# Nanobody changes against the flagellar protein FliS

The target is the bacterial flagellar protein FliS: MNIAFARNEYTNTKTNSLSSKAENFEAISFALDQLLNSMQGLRETSDIEQKDSCFEKSLTSIYFLQKCLDFEAGGELAKNLFRVYEFSRQAVLDFVLREKGSENMDKSIEYVTLIKEGWTEIESSL

The starting nanobody (both chains are numbered sequentially): QVKLEESGGGLVQAGRSLRLSCAASEHLLGILAMGWFRQAPGKERESVAVIRLSDDSTSYADSVKGRFTISRDNAKKTLYLQMNSLKPEDTAVYYCAAQVLPESPFDSWGQGTQVTVSS

Predicted structure:
């Protein structure tokens, strides 16, 4: 079933208990929002303290999102999502170190926005 | 993987209109763009119209600009192609297709629906 399959492509890393599917859904939604907001913050702020906070939140969110993927259950979608998050990680690193402009950051924001919208649609259809 | 199912094809007289529909599966997670392609007998498949899901920006083949309109309905997970002022050269099998993130060729395809325009 494609809906059950999509839900299973994000396996939580908490094996005890209960990770109810609702709790995992909320955690992934929060990480997607934090990643999106922090990347947008990196583009928009000149304040050094805010940039450092956004940088840390971006990398932390990416790590969590990648760690939650279940490649056995998720197949090609999980692989595609991993590649988006890896692209995002590299875009954030390149932007902060100023080796490249914002083009890849802008692409990353677009891709993560689409993932968030799709994730939200799945949640509301449950 | 997105499942795509076209409908709305058929035989139509030149100068008239037809609307194709493409039903997608229940979610669009991981999809960057959707589009319509067509293949006439003995010819290569060509892009007809594409819509990017992030901002609904569209592109069209020169041969259909001003006559065809791509659109979508997010609530119904449906992609449309409104084909006006049809010509015999529009005769082809029309395919709905999806392009996955982060970047790939269009690699998810429907079964196709035949459009035949008679003079």
């Amino acid at each position: 079933m494609n809906i059950a399959f999509a839900r299973n492509e994000y396996t939580n890393t908490k094996t005890n208990s209960l990770s109810s599917k609702a709790e995992n859904f909320e955690a992934i939604s929060f990480a997607l929002d934090q990643l999106l907001n922090s990347m947008q913050g990196l583009r928009e702020t000149s304040d050094i303290e805010q940039k450092d906070s956004c940088f840390e939140k971006s990398l932390t969110s990416i790590y969590f999102l990648q760690k939650c993927l279940d490649f056995e259950a998720g197949g090609e979608l999980a692989k595609n999502l991993f590649r988006v998050y890896e692209f995002s990680r590299q875009a954030v690193l390149d932007f902060v170190l100023r080796e490249k402009g914002s083009e890849n950051m802008d692409k990353s924001i677009e891709y993560v926005t689409l993932i968030k919208e799709g994730w939200t649609e799945i949640e509301s259809s449950l | 993987q997105v499942k795509l199912e076209e409908s709305g094809g058929g035989l139509v007289q030149a100068g008239r209109s037809l609307r194709l529909s493409c039903a997608a599966s229940e979610h669009l997670l991981g999809i960057l763009a959707m589009g319509w392609f067509r293949q006439a007998p003995g010819k290569e498949r060509e892009s007809v119209a594409v819509i990017r899901l992030s901002d609904d920006s569209t592109s069209y083949a020169d041969s259909v600009k001003g006559r065809f309109t791509i659109s979508r309905d997010n609530a119904k997970k449906t992609l449309y192609l409104q084909m006006n002022s049809l010509k015999p050269e529009d005769t082809a099998v029309y395919y709905c297709a999806a392009q996955v993130l982060p970047e790939s060729p269009f690699d998810s395809w429907g079964q196709g629906t035949q459009v035949t325009v008679s003079s």

All structures and effects on binding here are computational predictions, not measurements.

## 1. V100P/P102V/P105E

V100P/P102V/P105E, placed in the starting design, is predicted to shift binding favorably. All three changes lie in CDR3. Position 100 only grazes target Asn80, before and after, and position 105 has no lasting contact. Val102 keeps the old proline's packing against target Val84 and Tyr111, but gives up Arg83 and a backbone hydrogen bond to Tyr111.

The gains come from neighbors: binder Leu101 adds a backbone hydrogen bond to Asn80 and packing against Val84, while binder Glu103 forms a salt bridge with Arg83. The changes may work together by reshaping the loop. This mutant becomes the template, the design on which further changes are made.

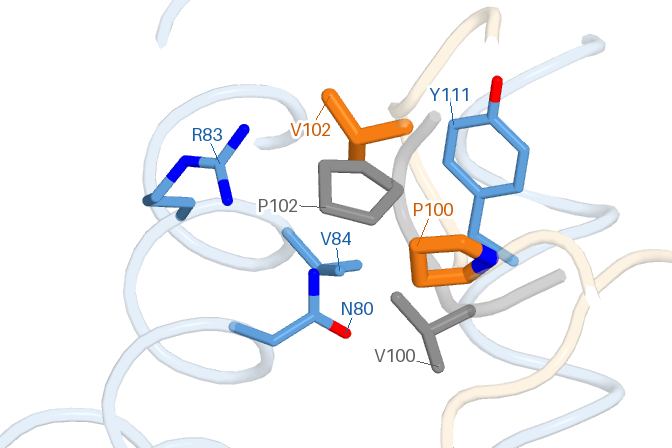
P102V and V100P near Asn80, Arg83, Val84 and Tyr111, with old side chains gray, new ones orange and target residues blue. Throughout, dashed lines are the polar contacts of just the one model drawn; the description keeps to bonds found in a majority of the models.

## 2. S54G/P100T/V102P

The predicted consequence of S54G/P100T/V102P is greatly weakened binding. The model cannot place this mutant reliably, so only the old contacts can guide us. In CDR2, Ser54 hydrogen-bonds to target Glu110 and rests against Leu114, and glycine has no hydroxyl to offer. In CDR3, threonine removes the constraint of Pro100, while proline returns at 102. Any of these could contribute, and the template stays.

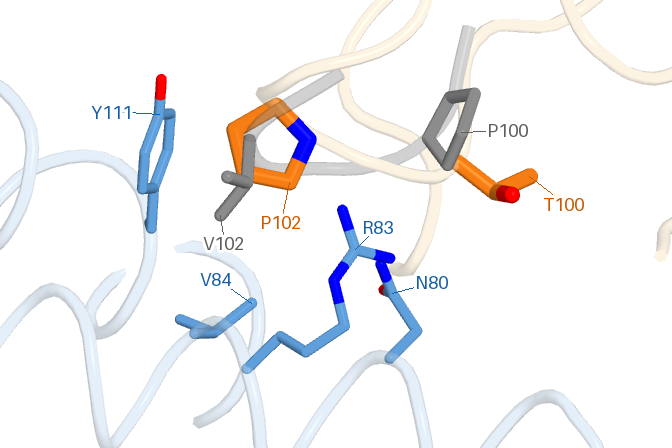
V102P and P100T, laid onto the template's pose, near target Asn80, Arg83, Val84 and Tyr111.

## 3. H27S/L53W

For H27S/L53W, modelled binding is much weaker than the template's. His27 in CDR1 lies against target Ile122, which the smaller serine hardly reaches. Trp53 in CDR2 only brushes target Leu114, as leucine did, so its bulk buys little. Binder Val102 picks up target Phe87, but framework Lys77 loses its salt bridge to target Glu121. The hold on the Glu121 and Ile122 end of the site may have loosened.

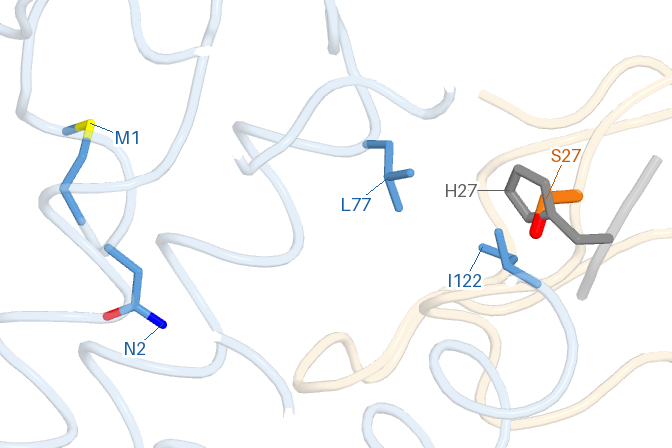
H27S with target Met1, Asn2, Leu77 and Ile122.

## 4. L32K/S54P/P100N

Introducing L32K/S54P/P100N shifts predicted binding sharply for the worse, and no dependable pose emerges. Lysine puts a charge where CDR1's Leu32 meets the ring of target Tyr111. Proline at 54 removes the hydroxyl that suits target Glu110 and restricts the CDR2 backbone, while Asn100 frees that of CDR3. Their effects cannot be separated.

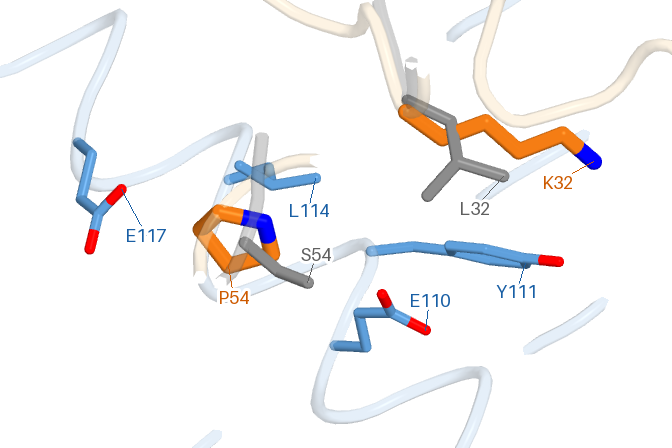
S54P and L32K, laid onto the template's pose, near target Glu110, Tyr111 and Leu114.

## 5. G30N/L32E/L53I

G30N/L32E/L53I results in far weaker computed binding. Some contacts look attractive: CDR1's Asn30 settles against target Leu77 and Asn80, which glycine only skimmed, and hydrogen-bonds to Asn80. Glu32 keeps the contact with target Tyr111 and adds a hydrogen bond to it. Ile53 remains marginal at Leu114.

However, Glu32 sits near target Glu110, another negative charge. Binder Leu101 also loses Leu114, and binder Lys77 its salt bridge. Repulsion and these losses plausibly outweigh the new hydrogen bonds and the added packing of binder His27 against Glu121 and Val102 against Phe87.

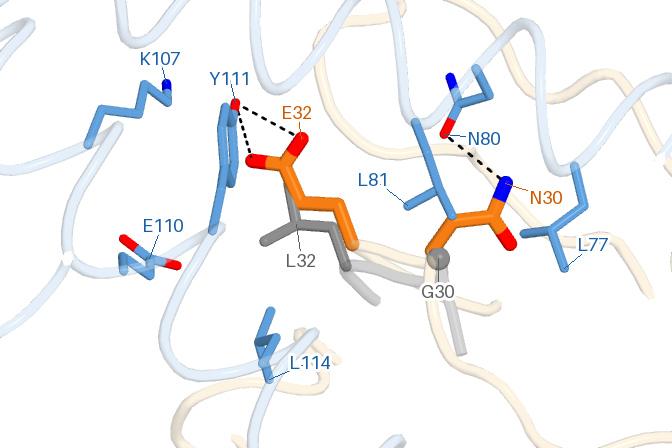
L32E and G30N with target Leu77, Asn80, Glu110 and Tyr111.

## 6. H27M/P100N/E103W

The H27M/P100N/E103W mutant is expected to bind far more weakly than the template, and its placement is uncertain. Tryptophan cannot reproduce the salt bridge from CDR3's Glu103 to target Arg83. Methionine could in principle replace histidine against target Ile122, but that cannot be judged when both Glu103 and Pro100 go as well.

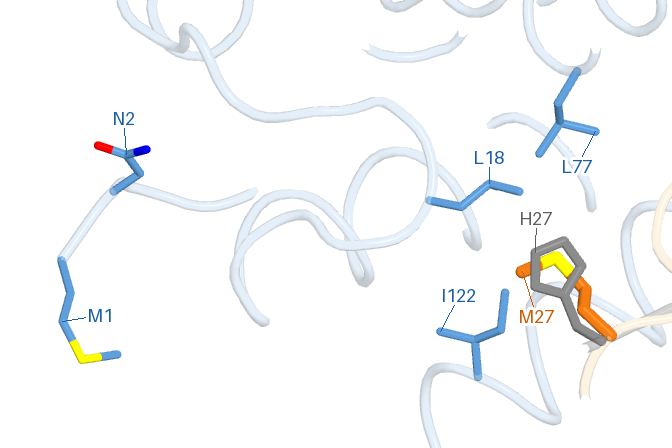
H27M with target Leu18, Leu77 and Ile122.

## 7. L32F/P100R

Placed in the template, L32F/P100R shifts predicted binding unfavorably. Phe32 keeps target Tyr111 and extends to Glu110, and binder Val102 adds packing against Arg83 and Phe87. Arg100 lies against target Asn80 and forms a salt bridge with Glu76, but also approaches the positive Arg83. That repulsion, or the loss of proline's rigidity, may cost more than the new contacts return.

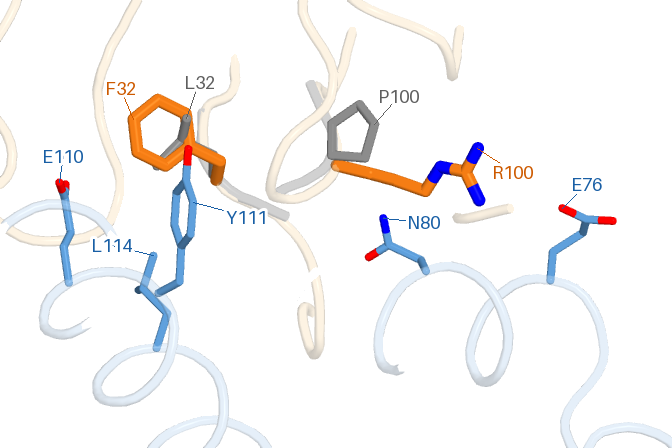
L32F and P100R with target Glu76, Asn80, Glu110 and Tyr111.

## 8. L28F/S54G/V102G

The computed consequence of L28F/S54G/V102G is a large loss of binding, with no trustworthy pose. Leu28 in CDR1 has no lasting target contact to begin with. The glycines remove side chains that do have partners: Ser54 at target Glu110 and Leu114, and Val102 at target Val84 and Tyr111. Lost contact and floppier loops are likely causes.

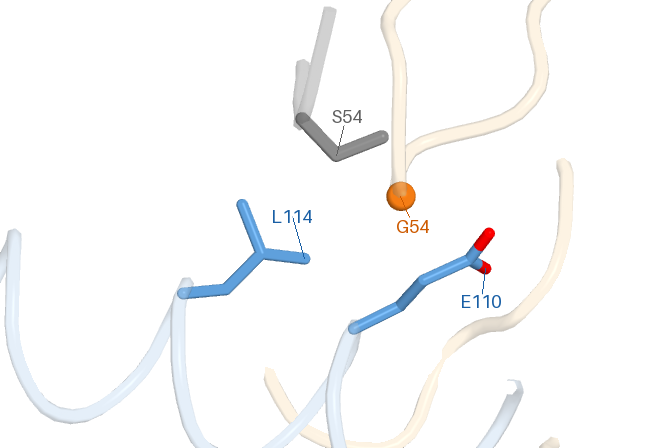
S54G with target Glu110 and Leu114.

## 9. L32Y/L101P/V102L

With L32Y/L101P/V102L, predicted binding falls far below the template's, and the model finds no convincing arrangement. Positions 32 and 102, both against target Tyr111, receive larger side chains. Between them, CDR3's Leu101 covers target Val84, Tyr111, Leu114 and Ile115, and its backbone hydrogen-bonds to Asn80. Proline has less reach and no backbone NH, so it seems a poor substitute.

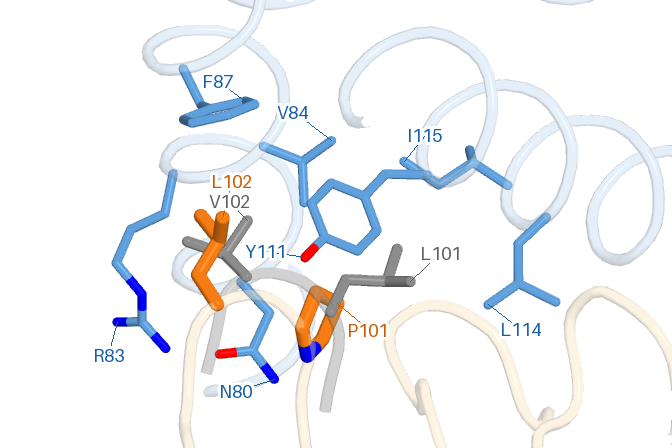
L101P and V102L with target Asn80, Val84, Phe87, Tyr111, Leu114 and Ile115.

## 10. L32Y/V102L

L32Y/V102L moves modelled binding in a favorable direction. Tyr32 lies against target Tyr111 as leucine did. Leu102 keeps Val84 and Tyr111 and reaches on to Arg83 and Phe87, perhaps filling this largely nonpolar patch better than valine. Both changes enter the template.

This mutant differs from mutant 9 only in keeping Leu101, which isolates L101P as the cause of that large predicted loss.

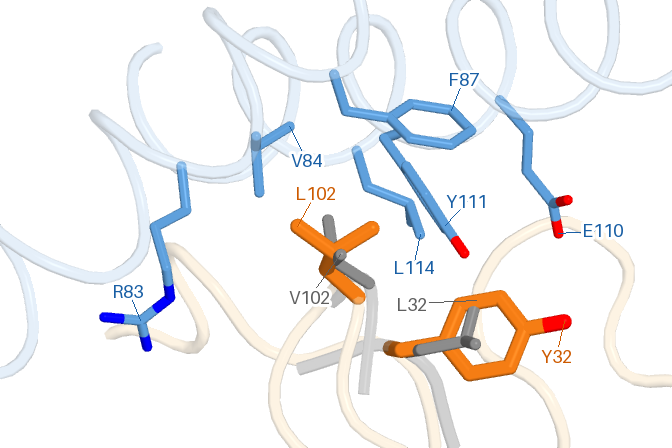
V102L and L32Y with target Arg83, Val84, Phe87 and Tyr111.

## 11. I31E/L102D

I31E/L102D brings a steep drop in predicted binding and leaves the pose unresolved. Ile31 in CDR1 only skims target Leu114, whereas Leu102 nestles among Arg83, Val84, Phe87 and Tyr111. Although Arg83 offers a positive charge, pulling a carboxylate out of water and against the other residues is probably costly. Glu31 may add a similar penalty.

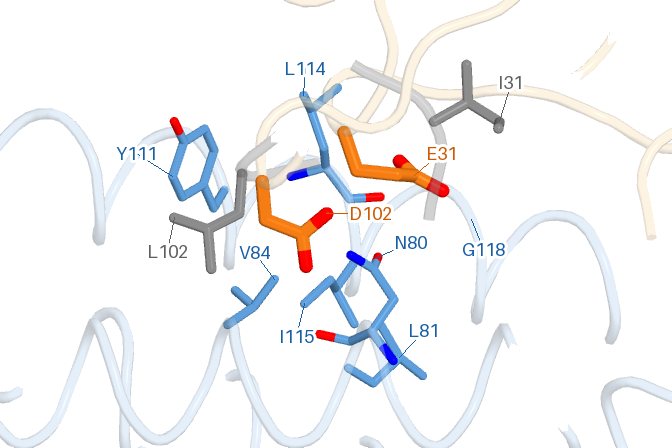
L102D and I31E, laid onto the template's pose, near target Val84, Tyr111, Leu114 and Ile115.

## 12. L29N/P100D

Binding of L29N/P100D is predicted to be much weaker than the template's, with no reliable pose. CDR1's Leu29 occupies a nonpolar surface formed by target Leu77, Ile115, Gly118 and Ile122. Asparagine is similar in size, but its amide would find few hydrogen-bond partners there. Asp100 also replaces the CDR3 proline with a charge, so the blame may be shared.

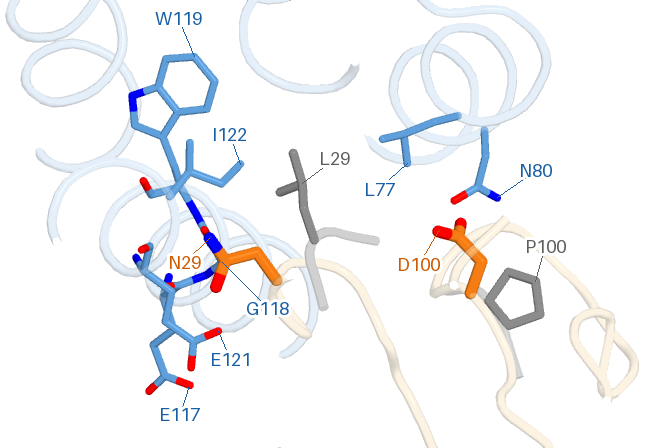
L29N and P100D, laid onto the template's pose, near target Leu77, Asn80, Gly118 and Ile122.

## 13. G30D/L101Y

In the template, G30D/L101Y shifts computed binding very unfavorably, and the complex is not modelled with any certainty. Gly30 sits just off target Leu77, Asn80 and Leu81, where aspartate would add bulk and charge. Tyrosine may be too long for Leu101's place among target Val84, Tyr111, Leu114 and Ile115, and it brings a hydroxyl into oily surroundings.

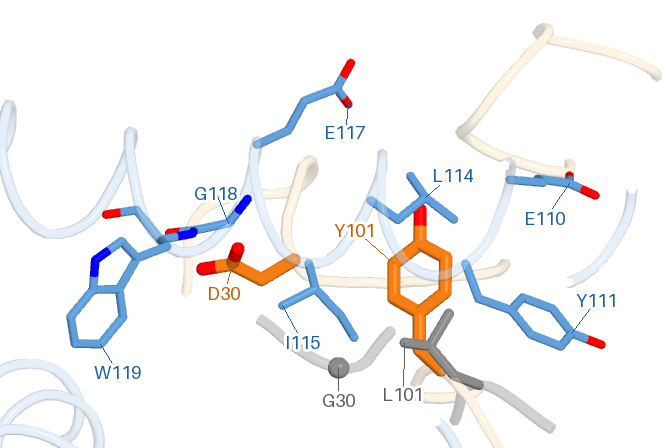
L101Y and G30D, laid onto the template's pose, near target Tyr111, Leu114, Ile115 and Gly118.

## 14. L28R/L53I/L102F

The expected consequence of L28R/L53I/L102F is severely weakened binding, without a credible pose. Binder Leu28 and Leu53 are peripheral, just brushing target Glu121 and Leu114 respectively. Phenylalanine at 102 might crowd the space beside target Val84, Phe87 and Tyr111, but the contacts do not settle which change matters.

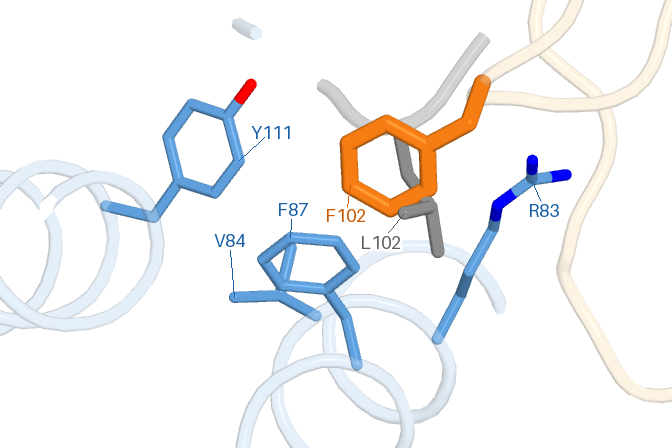
L102F with target Arg83, Val84, Phe87 and Tyr111.

## 15. Y32G/P100W

For Y32G/P100W, predicted binding is far weaker than the template's. Gly32 abandons target Tyr111 and only grazes Leu114. Trp100 makes fuller contact than proline, against target Leu77 and Asn80, but the nanobody shifts and its Leu101 loses Leu114. Removing bulk from CDR1 while adding it to CDR3 may tip the binder out of position.

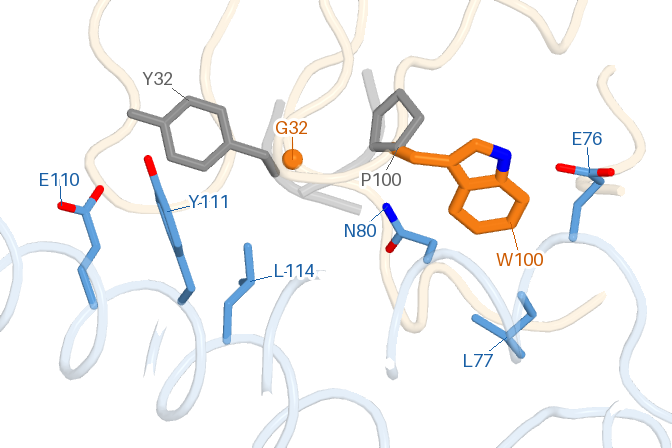
P100W and Y32G with target Leu77, Asn80, Tyr111 and Leu114.

## 16. Y32L/L102P

Y32L/L102P, placed in the template, improves predicted binding. Leu32 maintains the contact with target Tyr111. Pro102 keeps Arg83, Val84 and Tyr111, trading Phe87 for Asn80. Binder Leu101 actually loses its backbone hydrogen bond to Asn80 and its packing against Val84 and Ile115, so the contacts do not explain the gain. Prolines on both sides of Leu101 may hold CDR3 in a suitable shape.

This mutant becomes the template. It equals mutant 1 plus V102P, which suggests that mutant 2 suffered from S54G, P100T or both.

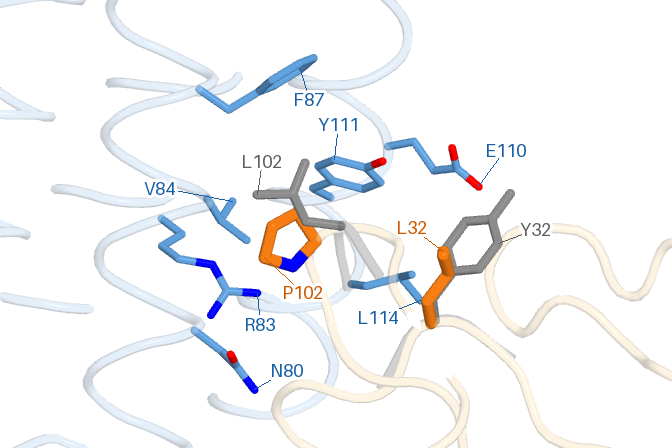
L102P and Y32L with target Asn80, Arg83, Val84, Phe87 and Tyr111.

## 17. L29I/Q99K/P102L

The modelled consequence of L29I/Q99K/P102L is weakened binding. Ile29 keeps target Leu77, Gly118 and Ile122, and exchanges Ile115 for Leu81 and Trp119. Position 99 in CDR3 has no lasting contact as either residue. Leu102 reaches Phe87 in place of Asn80, and binder Leu101 regains its contacts with Asn80, Val84 and Ile115 but loses Leu114. That loss, also seen in mutants 5 and 15, may matter, as may the departure of Pro102. The template stays.

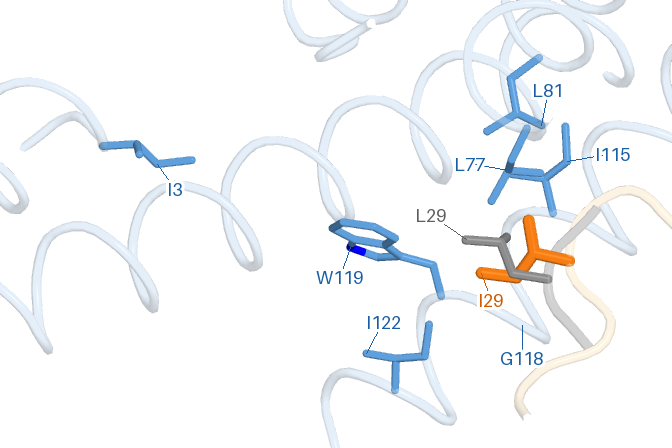
L29I with target Leu77, Leu81, Ile115, Gly118, Trp119 and Ile122.

## The final design

The best design overall is mutant 16: QVKLEESGGGLVQAGRSLRLSCAASEHLLGILAMGWFRQAPGKERESVAVIRLSDDSTSYADSVKGRFTISRDNAKKTLYLQMNSLKPEDTAVYYCAAQPLPESEFDSWGQGTQVTVSS

Its interface is modelled with confidence, and its predicted binding is far stronger than the starting design's. Positions 32 and 102 have returned to their original residues, leaving only V100P/P105E. Neither position has substantial target contact, so the pair probably acts through CDR3's conformation. Their separate contributions are unknown.

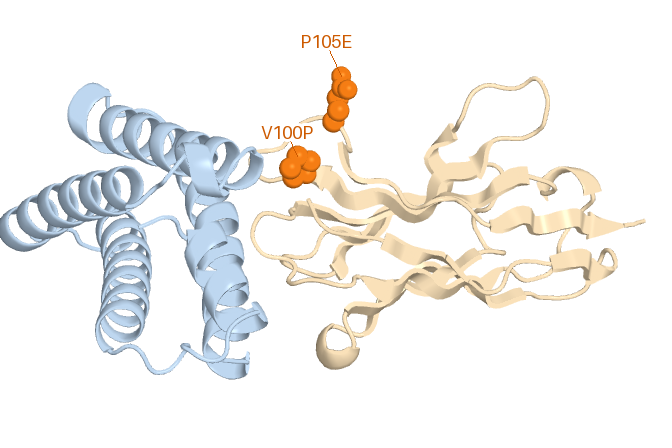
The final complex, with the target pale blue, the binder pale orange and the side chains that differ from the start as orange spheres.

## What FliS wants from a binder

The predictions favor nonpolar side chains of moderate size against this helical surface. Binder Leu29 covers target Leu77, Ile115, Gly118 and Ile122, with His27 also against Ile122. Binder Leu101 lies against Tyr111 and Leu114. Position 32 does well with leucine or tyrosine against Tyr111. At 102, facing Arg83, Val84 and Tyr111, proline appears in the best design, with leucine and valine also workable.

At the polar edge, the favored designs keep binder Arg52 in a salt bridge with target Glu110 and Ser54 hydrogen-bonded to the same residue. They also keep Pro100 and Glu105 in CDR3. Every mutant that replaces Pro100 scores worse, though each carries other changes too.

The clearest thing to avoid is proline at 101. With less certainty, because the changes came in groups, the predictions disfavor charge at 32 or 102, a polar residue at 29, glycine at 32, 54 or 102, and large aromatics at 101 or 102. They also suggest preserving Leu101's contact with target Leu114 and the shape of CDR3, rather than simply adding contacts.